# Reading a minibinder interface on a short-chain dehydrogenase/reductase

The surface this binder covers combines an exposed strand edge, the helices on either side of it and nearby loops. It belongs to a short-chain dehydrogenase/reductase (SDR) from Arcella intermedia, and the sequence may represent just one domain. No experiment stands behind the structures or binding outcomes here; all are computed predictions.

Target: MGVPSVLIYNAAARRLIVQGICDVSTEEFINFWKINCLGAFFWSREVLPEMKMNQSGTIIFTGATSSLRSLAGLASFSVGKFGLRSLSQSIAREVGPSGIHVAHVIIDGKVDVPLVRKYVEKQKIPDISWMSPSDIADQYWAIHKQPKSTWTYELDLRPFDEPMTAKM

Starting binder, 79 residues: MREFVEPVNGLLASRDGRRVFFDVVEVRNEDGDIVASALQVVFDSKADDEIKRRLIREVFRLEGSDPSEVSEALSEVLD

In silico complex, binder last:
């Protein structure tokens, strides 16, 4: 039986429509945090003992624009994504010396999948600045294959054709 | 123990000593749209690089897909 070699925690939960802070229920806030952050802690705890024994493994946490920039109406999503970023930093420093690569990848733009296409059409967002799912996957693969002497800790992926006013 | 915690809302796929765990969580908005999908992927060290790379591609291709679509896609990769 093999040892876990790669964990990708790509789960996310949010409302598609912004929500005022007084309209966020306690239950919804907690559930989004569970999916966006707590789940990554659980899966890391499950795989790390065997990865440490093998002195090998890759863990990649998927962030978002809201991991870096907490915008109005996105508090429940952003709290979880900021927490995930913080978790990635702590785990990376703890287990890196055990040969385990932990990285946080910020998908900082629109991904070309049906769910996002529907959202963009509903919100009348301009039909530009799309990120290819396969191009994103190739970046995750490249992180997994990185030599230990120059590991990526955090990577921000953005489409090349963003408007000049796009935030950092 | 060597066994992973079973997913709550996901599909578990294991083949030929390879362990691939998928956890699909659907969160719906007030209009009934799926607004969350959890795809957690844990690869066995025995899976070759071609299979690992294909599974990583499925993570992003299947974003927002329902569990039956995810199960079918994973079965095809693991064959």
């Amino acid at each position: 039986m093999g040892v876990p070699s790669v964990l990708i925690y790509n789960a996310a939960a949010r409302r598609l429509i912004v929500q005022g802070i007084c309209d966020v229920s306690t239950e919804e806030f907690i559930n989004f945090w569970k999916i966006n952050c707590l789940g990554a802690f659980f899966w890391s705890r499950e795989v790390l003992p065997e990865m440490k024994m093998n002195q090998s493994g890759t863990i990649i946490f998927t962030g978002a624009t809201s991991s870096l920039r907490s915008l109005a109406g996105l508090a429940s999503f952003s709290v979880g994504k900021f927490g995930l970023r913080s978790l990635s930093q702590s785990i990376a420093r703890e287990v890196g010396p055990s040969g385990i690569h932990v990285a946080h990848v910020i998908i900082d733009g629109k991904v070309d999948v049906p769910l996002v296409r529907k959202y963009v059409e509903k919100q009348k967002i301009p039909d530009i600045s799309w990120m290819s799912p396969s191009d994103i996957a190739d970046q995750y693969w490249a992180i997994h294959k990185q030599p230990k002497s120059t590991w990526t800790y955090e990577l921000d992926l953005r489409p090349f054709d963003e408007p000049m006013t796009a935030k950092m | 123990m060597r066994e992973f915690v079973e997913p709550v809302n996901g599909l578990l796929a294991s083949r030929d000593g390879r362990r691939v765990f998928f956890d699909v969580v659907e969160v719906r908005n007030e209009d009934g749209d799926i607004v969350a999908s959890a795809l957690q992927v844990v690869f066995d060290s025995k899976a070759d690089d071609e299979i690992k790379r294909r599974l990583i591609r499925e993570v992003f291709r299947l974003e927002g897909s329902d569990p039956s679509e995810v199960s079918e896609a994973l079965s095809e990769v693991l064959d």

Each variant is built on the incumbent, the best design so far, and compared with it. Substitutions and numbered strands and helices always belong to the binder.

## Helix 1 and its neighbours

Q: What is the verdict on D to E at position 31, K to E at position 46 and K to L at position 52?

A: Predicted to be neutral, so the incumbent stays. Loop positions 31 and 46 make no lasting contact with the target in either form. On helix 1, L52 gives up a hydrogen bond to target S5, keeps W141 and adds V6 and H144. The new nonpolar contact may offset the lost bond.

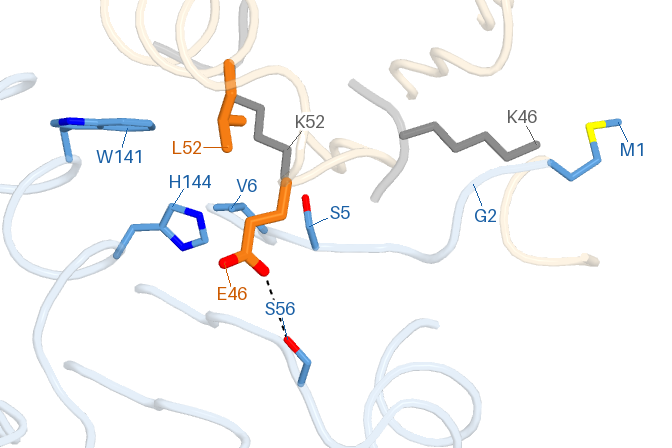
K to L at position 52 and K to E at position 46 near target S5, V6, W141 and H144; in close-ups, old side chains are gray, new ones orange and target residues blue. Only one of the repeated predictions is pictured each time, with dashes for its possible hydrogen bonds; a bond that most other predictions lack is treated as absent in the text.

Q: After A to E at position 36, A to G at position 38, L to V at position 39 and R to Y at position 53, how well does the binder bind?

A: Probably about as well as before, and nothing is kept. On strand 3, E36 gains a salt bridge to target R14, G38 loses most of the contact with target A11, and position 39 still only grazes the surface. On helix 1, Y53 stays against target W141 but replaces the salt bridge to D138 with a hydrogen bond. Gains and losses may cancel.

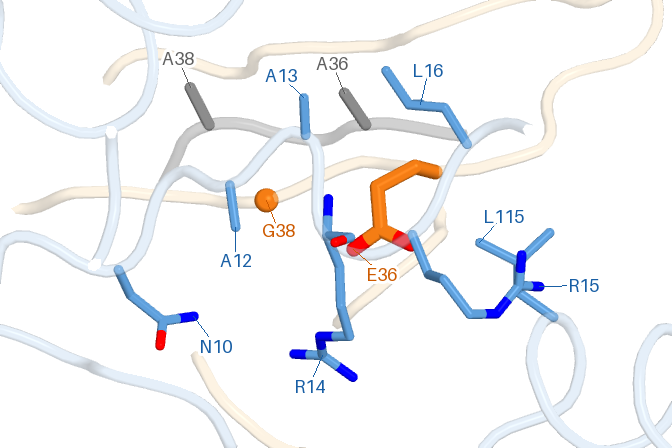
A to E at position 36 and A to G at position 38, with target N10, A12, A13 and R14.

Q: Is K to F at position 52, alone, better, worse or the same?

A: About the same, by prediction, so K52 stays. The ring meets target V6, Y140, W141 and H144, a natural setting for an aromatic group. However, the hydrogen bond to target S5 disappears, as does the salt bridge from binder D49 to target K145. Broader contact need not mean a better design.

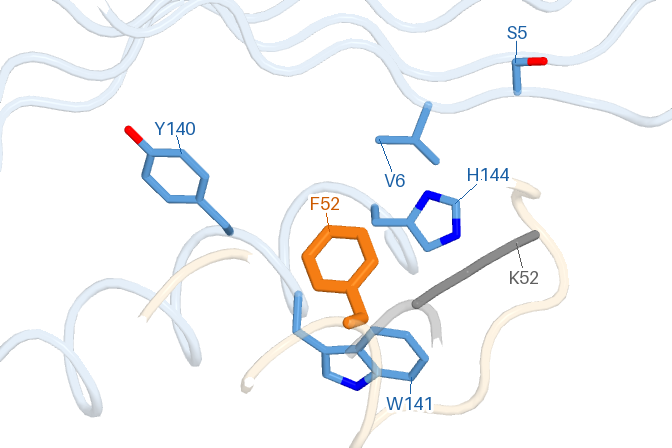
K to F at position 52, with target S5, V6, Y140, W141 and H144.

Q: Say we engineer V to A at position 25, L to I at position 39, D to V at position 49 and I to T at position 56. Gain, loss or no real change?

A: A predicted loss, and the variant is dropped. On helix 1, V49 cannot form the salt bridge to target K145, while the smaller, more polar T56 keeps target I8 and A137 but loses W141. Either could outweigh the new backbone hydrogen bond from I39 to target N10. Position 25, on strand 2, only brushes target I35 in both forms.

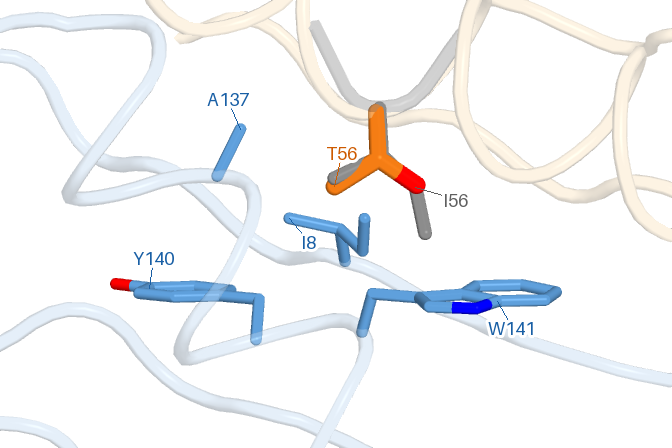
I to T at position 56, with target I8, A137, Y140 and W141.

Q: What is the verdict on R to K at position 2, R to Y at position 19, N to G at position 29 and K to F at position 52?

A: Neutral in the prediction, leaving the incumbent in place. Near the binder's N terminus, K2 gains a salt bridge to target E28. On strand 2, Y19 trades contact with target M1 for hydrogen bonds to the backbone of G2 and V3, while position 29 stays clear of the target. F52 again swaps the S5 bond for contact with the target's aromatic patch. The binder also settles differently, which makes individual effects hard to read.

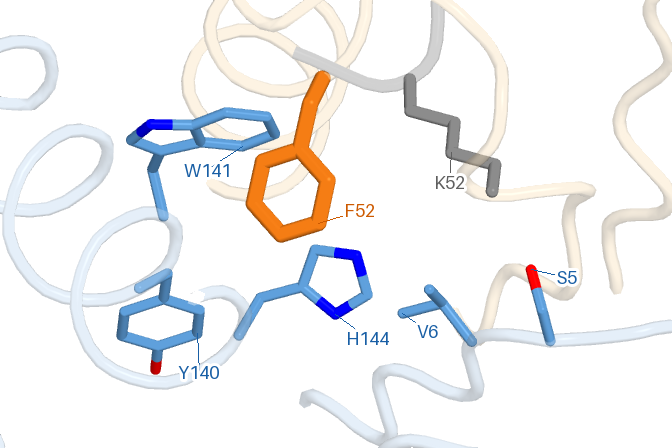
K to F at position 52 beside target S5, V6, Y140, W141 and H144.

## Strand 3 and its flanking loops

Q: After F to L at position 43, how well does the binder bind?

A: Probably far better than before, and this variant becomes the incumbent. Like F43, L43 pairs its strand 3 backbone with target S5 and V6 and rests against V6, although an additional hydrogen bond to S5 goes. Further along, binder V35 gains a backbone bond with target R15, S37 bonds to target R14, and A38 meets target Y9. The smaller side chain may let the whole strand seat better, but the local contacts do not explain so large a gain.

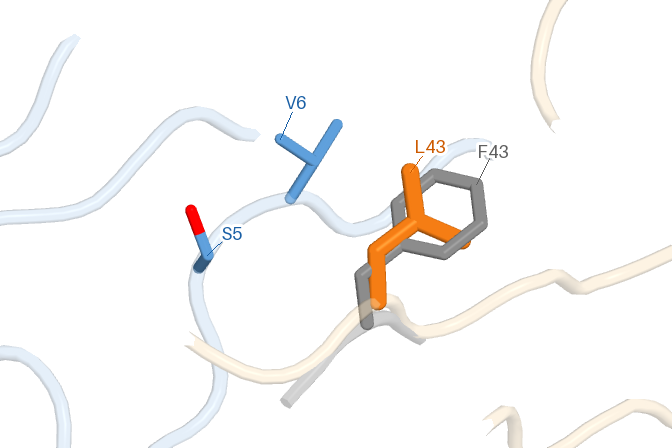
F to L at position 43, with target S5 and V6.

Q: Is the variant with R to L at position 19, F to V at position 21 and L to V at position 39 better, worse or the same?

A: Worse, as modelled, so it is set aside. L19 gains contact with target M1, V21 on strand 2 still meets target W43, and V39 keeps its backbone bond to target N10. Elsewhere, binder V59 and E63 lose touch with target N10 and V113, respectively. Smaller side chains at 21 and 39 may support the interface less well, though neither is tested alone.

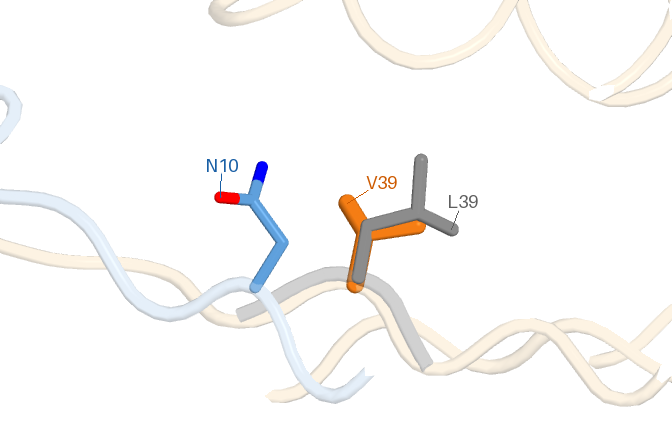
L to V at position 39, with target N10.

Q: Say we introduce D to G at position 33, S to E at position 37, K to N at position 46 and G to D at position 64. Gain, loss or no real change?

A: A large predicted loss, and none is retained. In the loop before strand 3, G33 forfeits a salt bridge to target R15. E37 replaces a hydrogen bond to target R14 with a salt bridge, and N46 remains marginal near target G2. After helix 1, D64 gains hydrogen bonds to target R14 and L115, while binder E63 loses target V113. Replacing glycine could strain that loop, but the contacts alone do not account for the size of the drop.

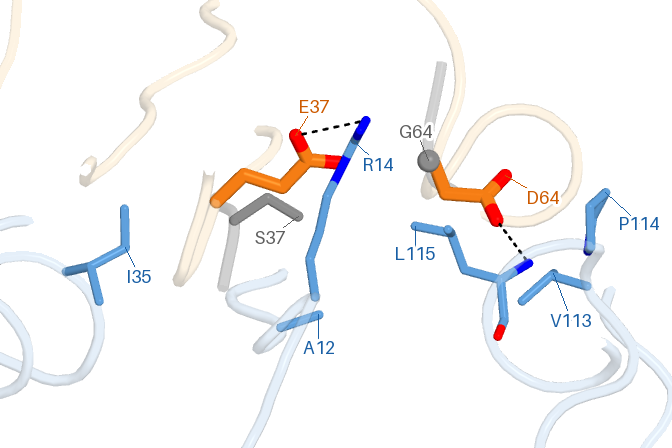
S to E at position 37 and G to D at position 64, with target A12, R14, V113 and L115.

## The sheet face and the end of helix 1

Q: What is the verdict on I to V at position 34, A to H at position 36, Q to T at position 40 and F to M at position 60?

A: Predicted to be beneficial, and all four carry forward. Where A36 touches only target F32, H36 also reaches A12, A13, I35 and F77, with hydrogen bonds to N36 and the backbone of A12 and A13. The others keep their target partners: R14 for loop residue V34, Y9 and W43 for T40 on strand 3, and P133, I136, A137 and Y140 for M60 on helix 1. Better filling of the space at 36 is plausible, but the credit belongs to the set.

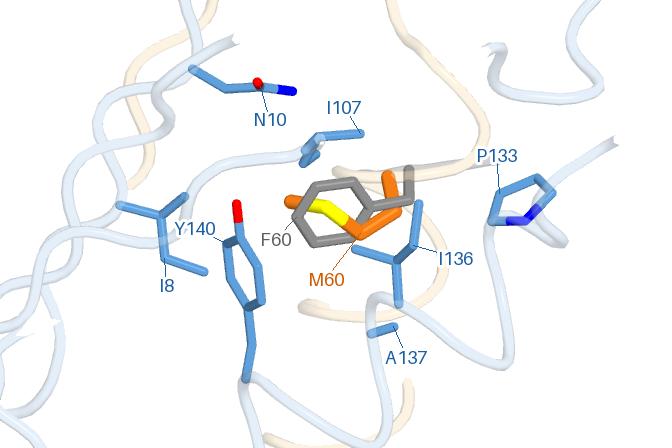
F to M at position 60, with target P133, I136, A137 and Y140.

Q: After V to I at position 25, E to P at position 63 and G to I at position 64, how well does the binder bind?

A: Probably far less well, so the incumbent holds. I25 keeps its contact with target I35. In the loop, P63 loses target A12 and hardly reaches V113, while I64 loses the backbone hydrogen bond to target R14. Proline and a branched side chain both restrict the backbone, so this turn may no longer fit the target.

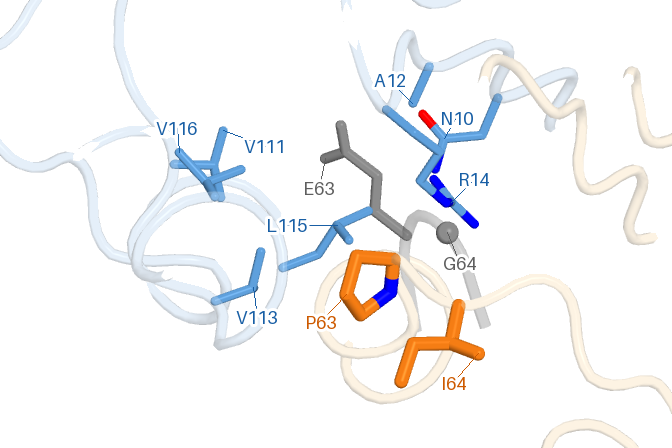
E to P at position 63 and G to I at position 64, with target A12, R14 and V113.

Q: Is the variant with V to I at position 5, R to Q at position 19 and V to L at position 35 better, worse or the same?

A: Better, by prediction, and it takes over as incumbent. On strand 1, the longer I5 reaches target N31. Q19 turns a glancing contact into packing against target M1 and a hydrogen bond to the G2 backbone. L35 pairs its backbone with target R15 as well as R14. Together these may secure the rim of the interface, even though binder H36 loses its bonds to target A12 and A13.

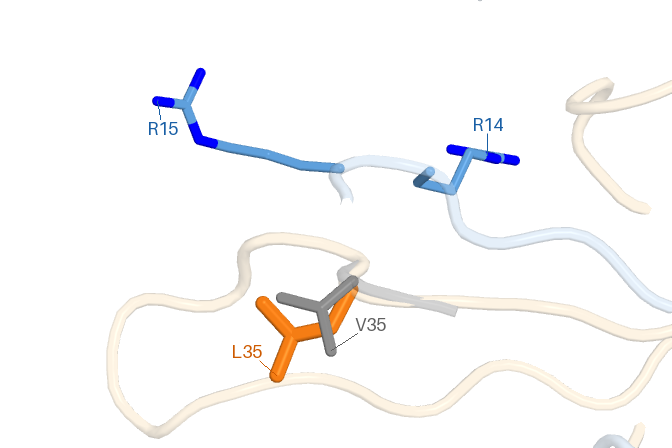
V to L at position 35, with target R14 and R15.

Q: Say we make R to K at position 28, V to A at position 41 and D to E at position 49. Gain, loss or no real change?

A: A computed loss, so the set is discarded. Position 28, on strand 2, stays away from the target, A41 on strand 3 keeps the backbone bond to target I8, and E49 keeps target W141 and K145. These contacts do not explain the result. Alanine favors strands less than valine does, which might matter.

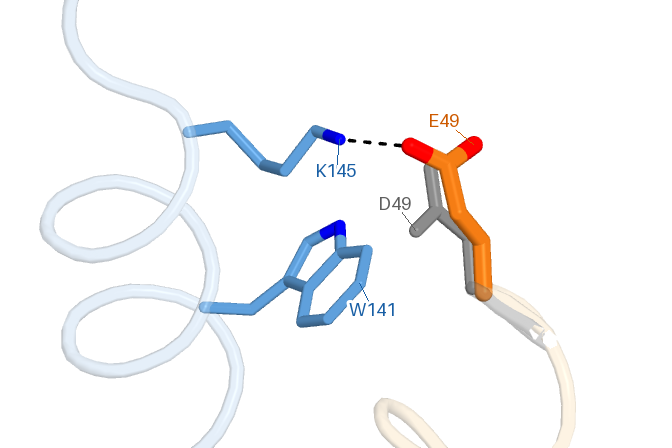
D to E at position 49, with target W141 and K145.

## Strand 1 and the polar contacts

Q: What is the verdict on E to D at position 3?

A: Predicted to be detrimental, so E3 stays. On strand 1, E3 hydrogen-bonds to target N31, makes a backbone-mediated bond to E27 and lies against E28 despite their like charges. D3 holds none of these contacts. Its charge sits closer to the backbone, which may be awkward beside this acidic stretch of the target.

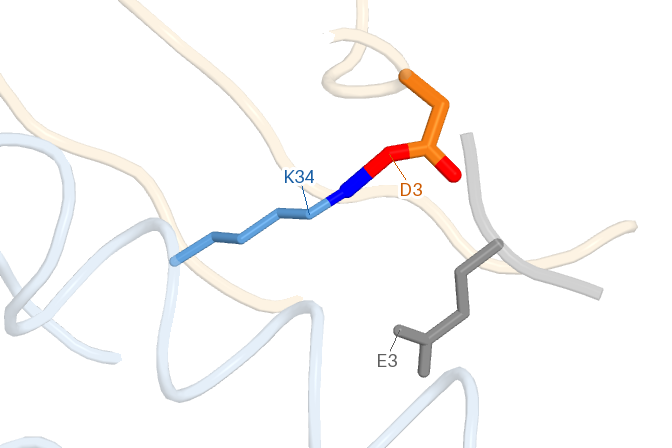
E to D at position 3, with the old binder laid onto the new pose and target K34 shown.

Q: After D to E at position 49, alone, how well does the binder bind?

A: Probably about as well as before, and D49 remains. Either acid touches target W141 and forms the salt bridge to K145. The earlier loss therefore more likely involves position 28, position 41 or the combination.

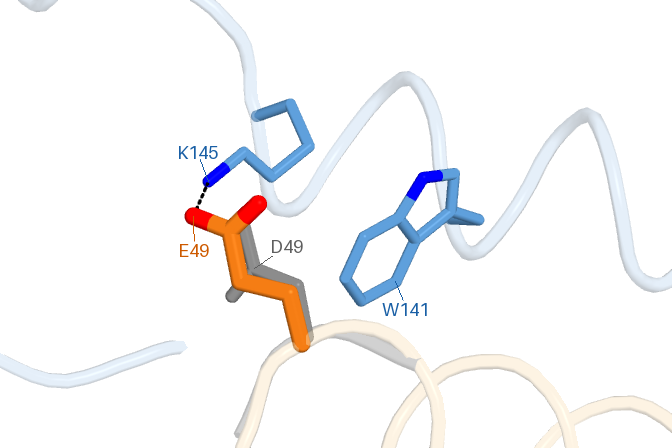
D to E at position 49 beside target W141 and K145.

Q: Is E to T at position 3 better, worse or the same?

A: The same, as modelled, so the incumbent is unchanged. T3 preserves the contacts with target E27, E28 and N31 without the like-charge clash, and binder M1 joins in at target S25 and E28. Threonine is short too, so length alone cannot explain aspartate's result. Keeping these contacts seems to matter more than carrying a charge.

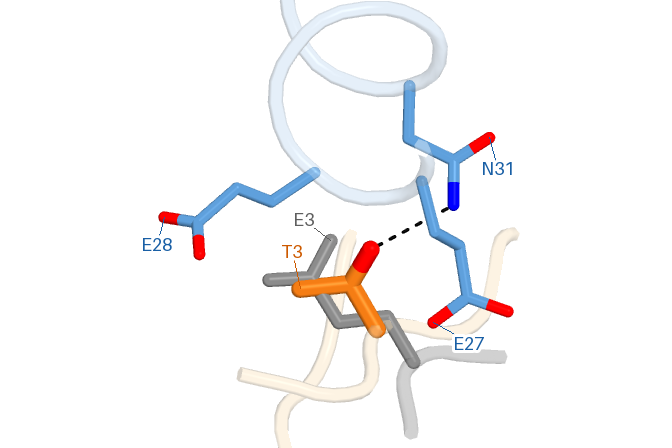
E to T at position 3, with target E27, E28 and N31.

Q: Say we engineer H to E at position 36, A to V at position 38 and R to E at position 61. Gain, loss or no real change?

A: A predicted loss, and the variant is not kept. E36 retains target F32 and I35 and adds A13, F77, a hydrogen bond to N36 and a salt bridge to K81. V38 adds target I35, and E61 on helix 1 settles against target P133. Yet binder E3 loses target E27 and E28. That loss, or the cost of placing a charge among nonpolar residues, may outweigh the additions.

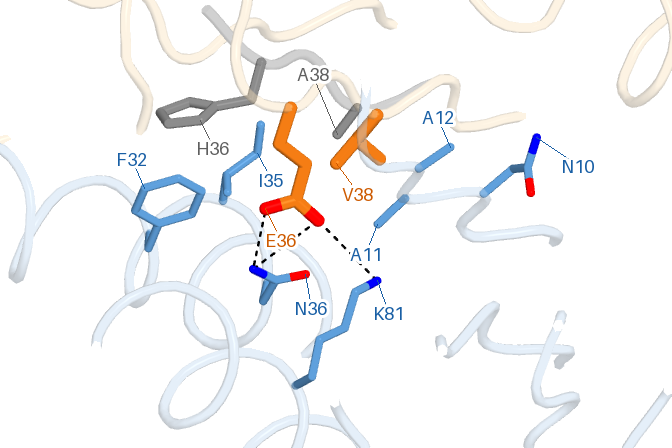
H to E at position 36 and A to V at position 38, with target A11, F32, I35, N36 and K81.

## The whole interface

The best design is predicted to bind far better than the start, with a confidently modelled interface. It carries I5, Q19, V34, L35, H36, T40, L43 and M60.

Its sequence: MREFIEPVNGLLASRDGRQVFFDVVEVRNEDGDVLHSALTVVLDSKADDEIKRRLIREVMRLEGSDPSEVSEALSEVLD

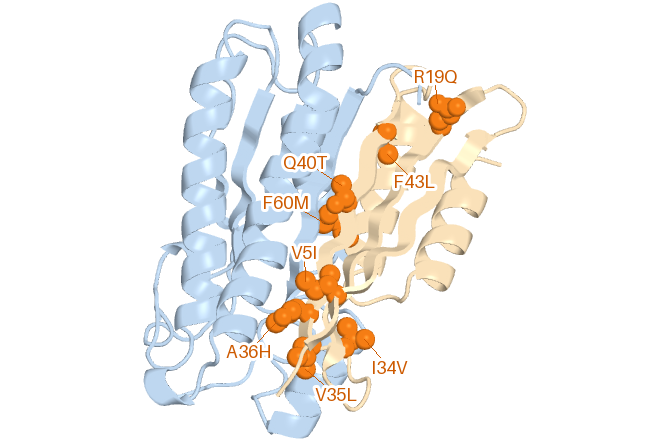
The final complex, with the target pale blue, the binder pale orange and side chains that differ from the start as orange spheres.

The predictions favor a binder whose strand 3, from position 35 to 43, pairs its backbone with the target from R15 back to S5. Leucine over phenylalanine at 43 is the clearest single preference. The favored sets put histidine at 36 against target F32 and I35, threonine at 40 against Y9 and W43, and I5, Q19 and L35 around the rim.

On helix 1, the favored design has nonpolar I56 and M60 over the target patch around A137, R53 and R57 paired with target D138, and an acid at 49 facing target K145. Position 52 tolerates lysine, leucine or phenylalanine. Position 3 accepts glutamate or threonine, both of which hydrogen-bond to target N31.

The predictions argue against aspartate at 3. With less certainty, because these substitutions come in groups, they also discourage replacing G64, putting proline at 63, removing the acid at 33 or 49, and shrinking F21, V41 or I56. Extra salt bridges are no guarantee of better predicted binding.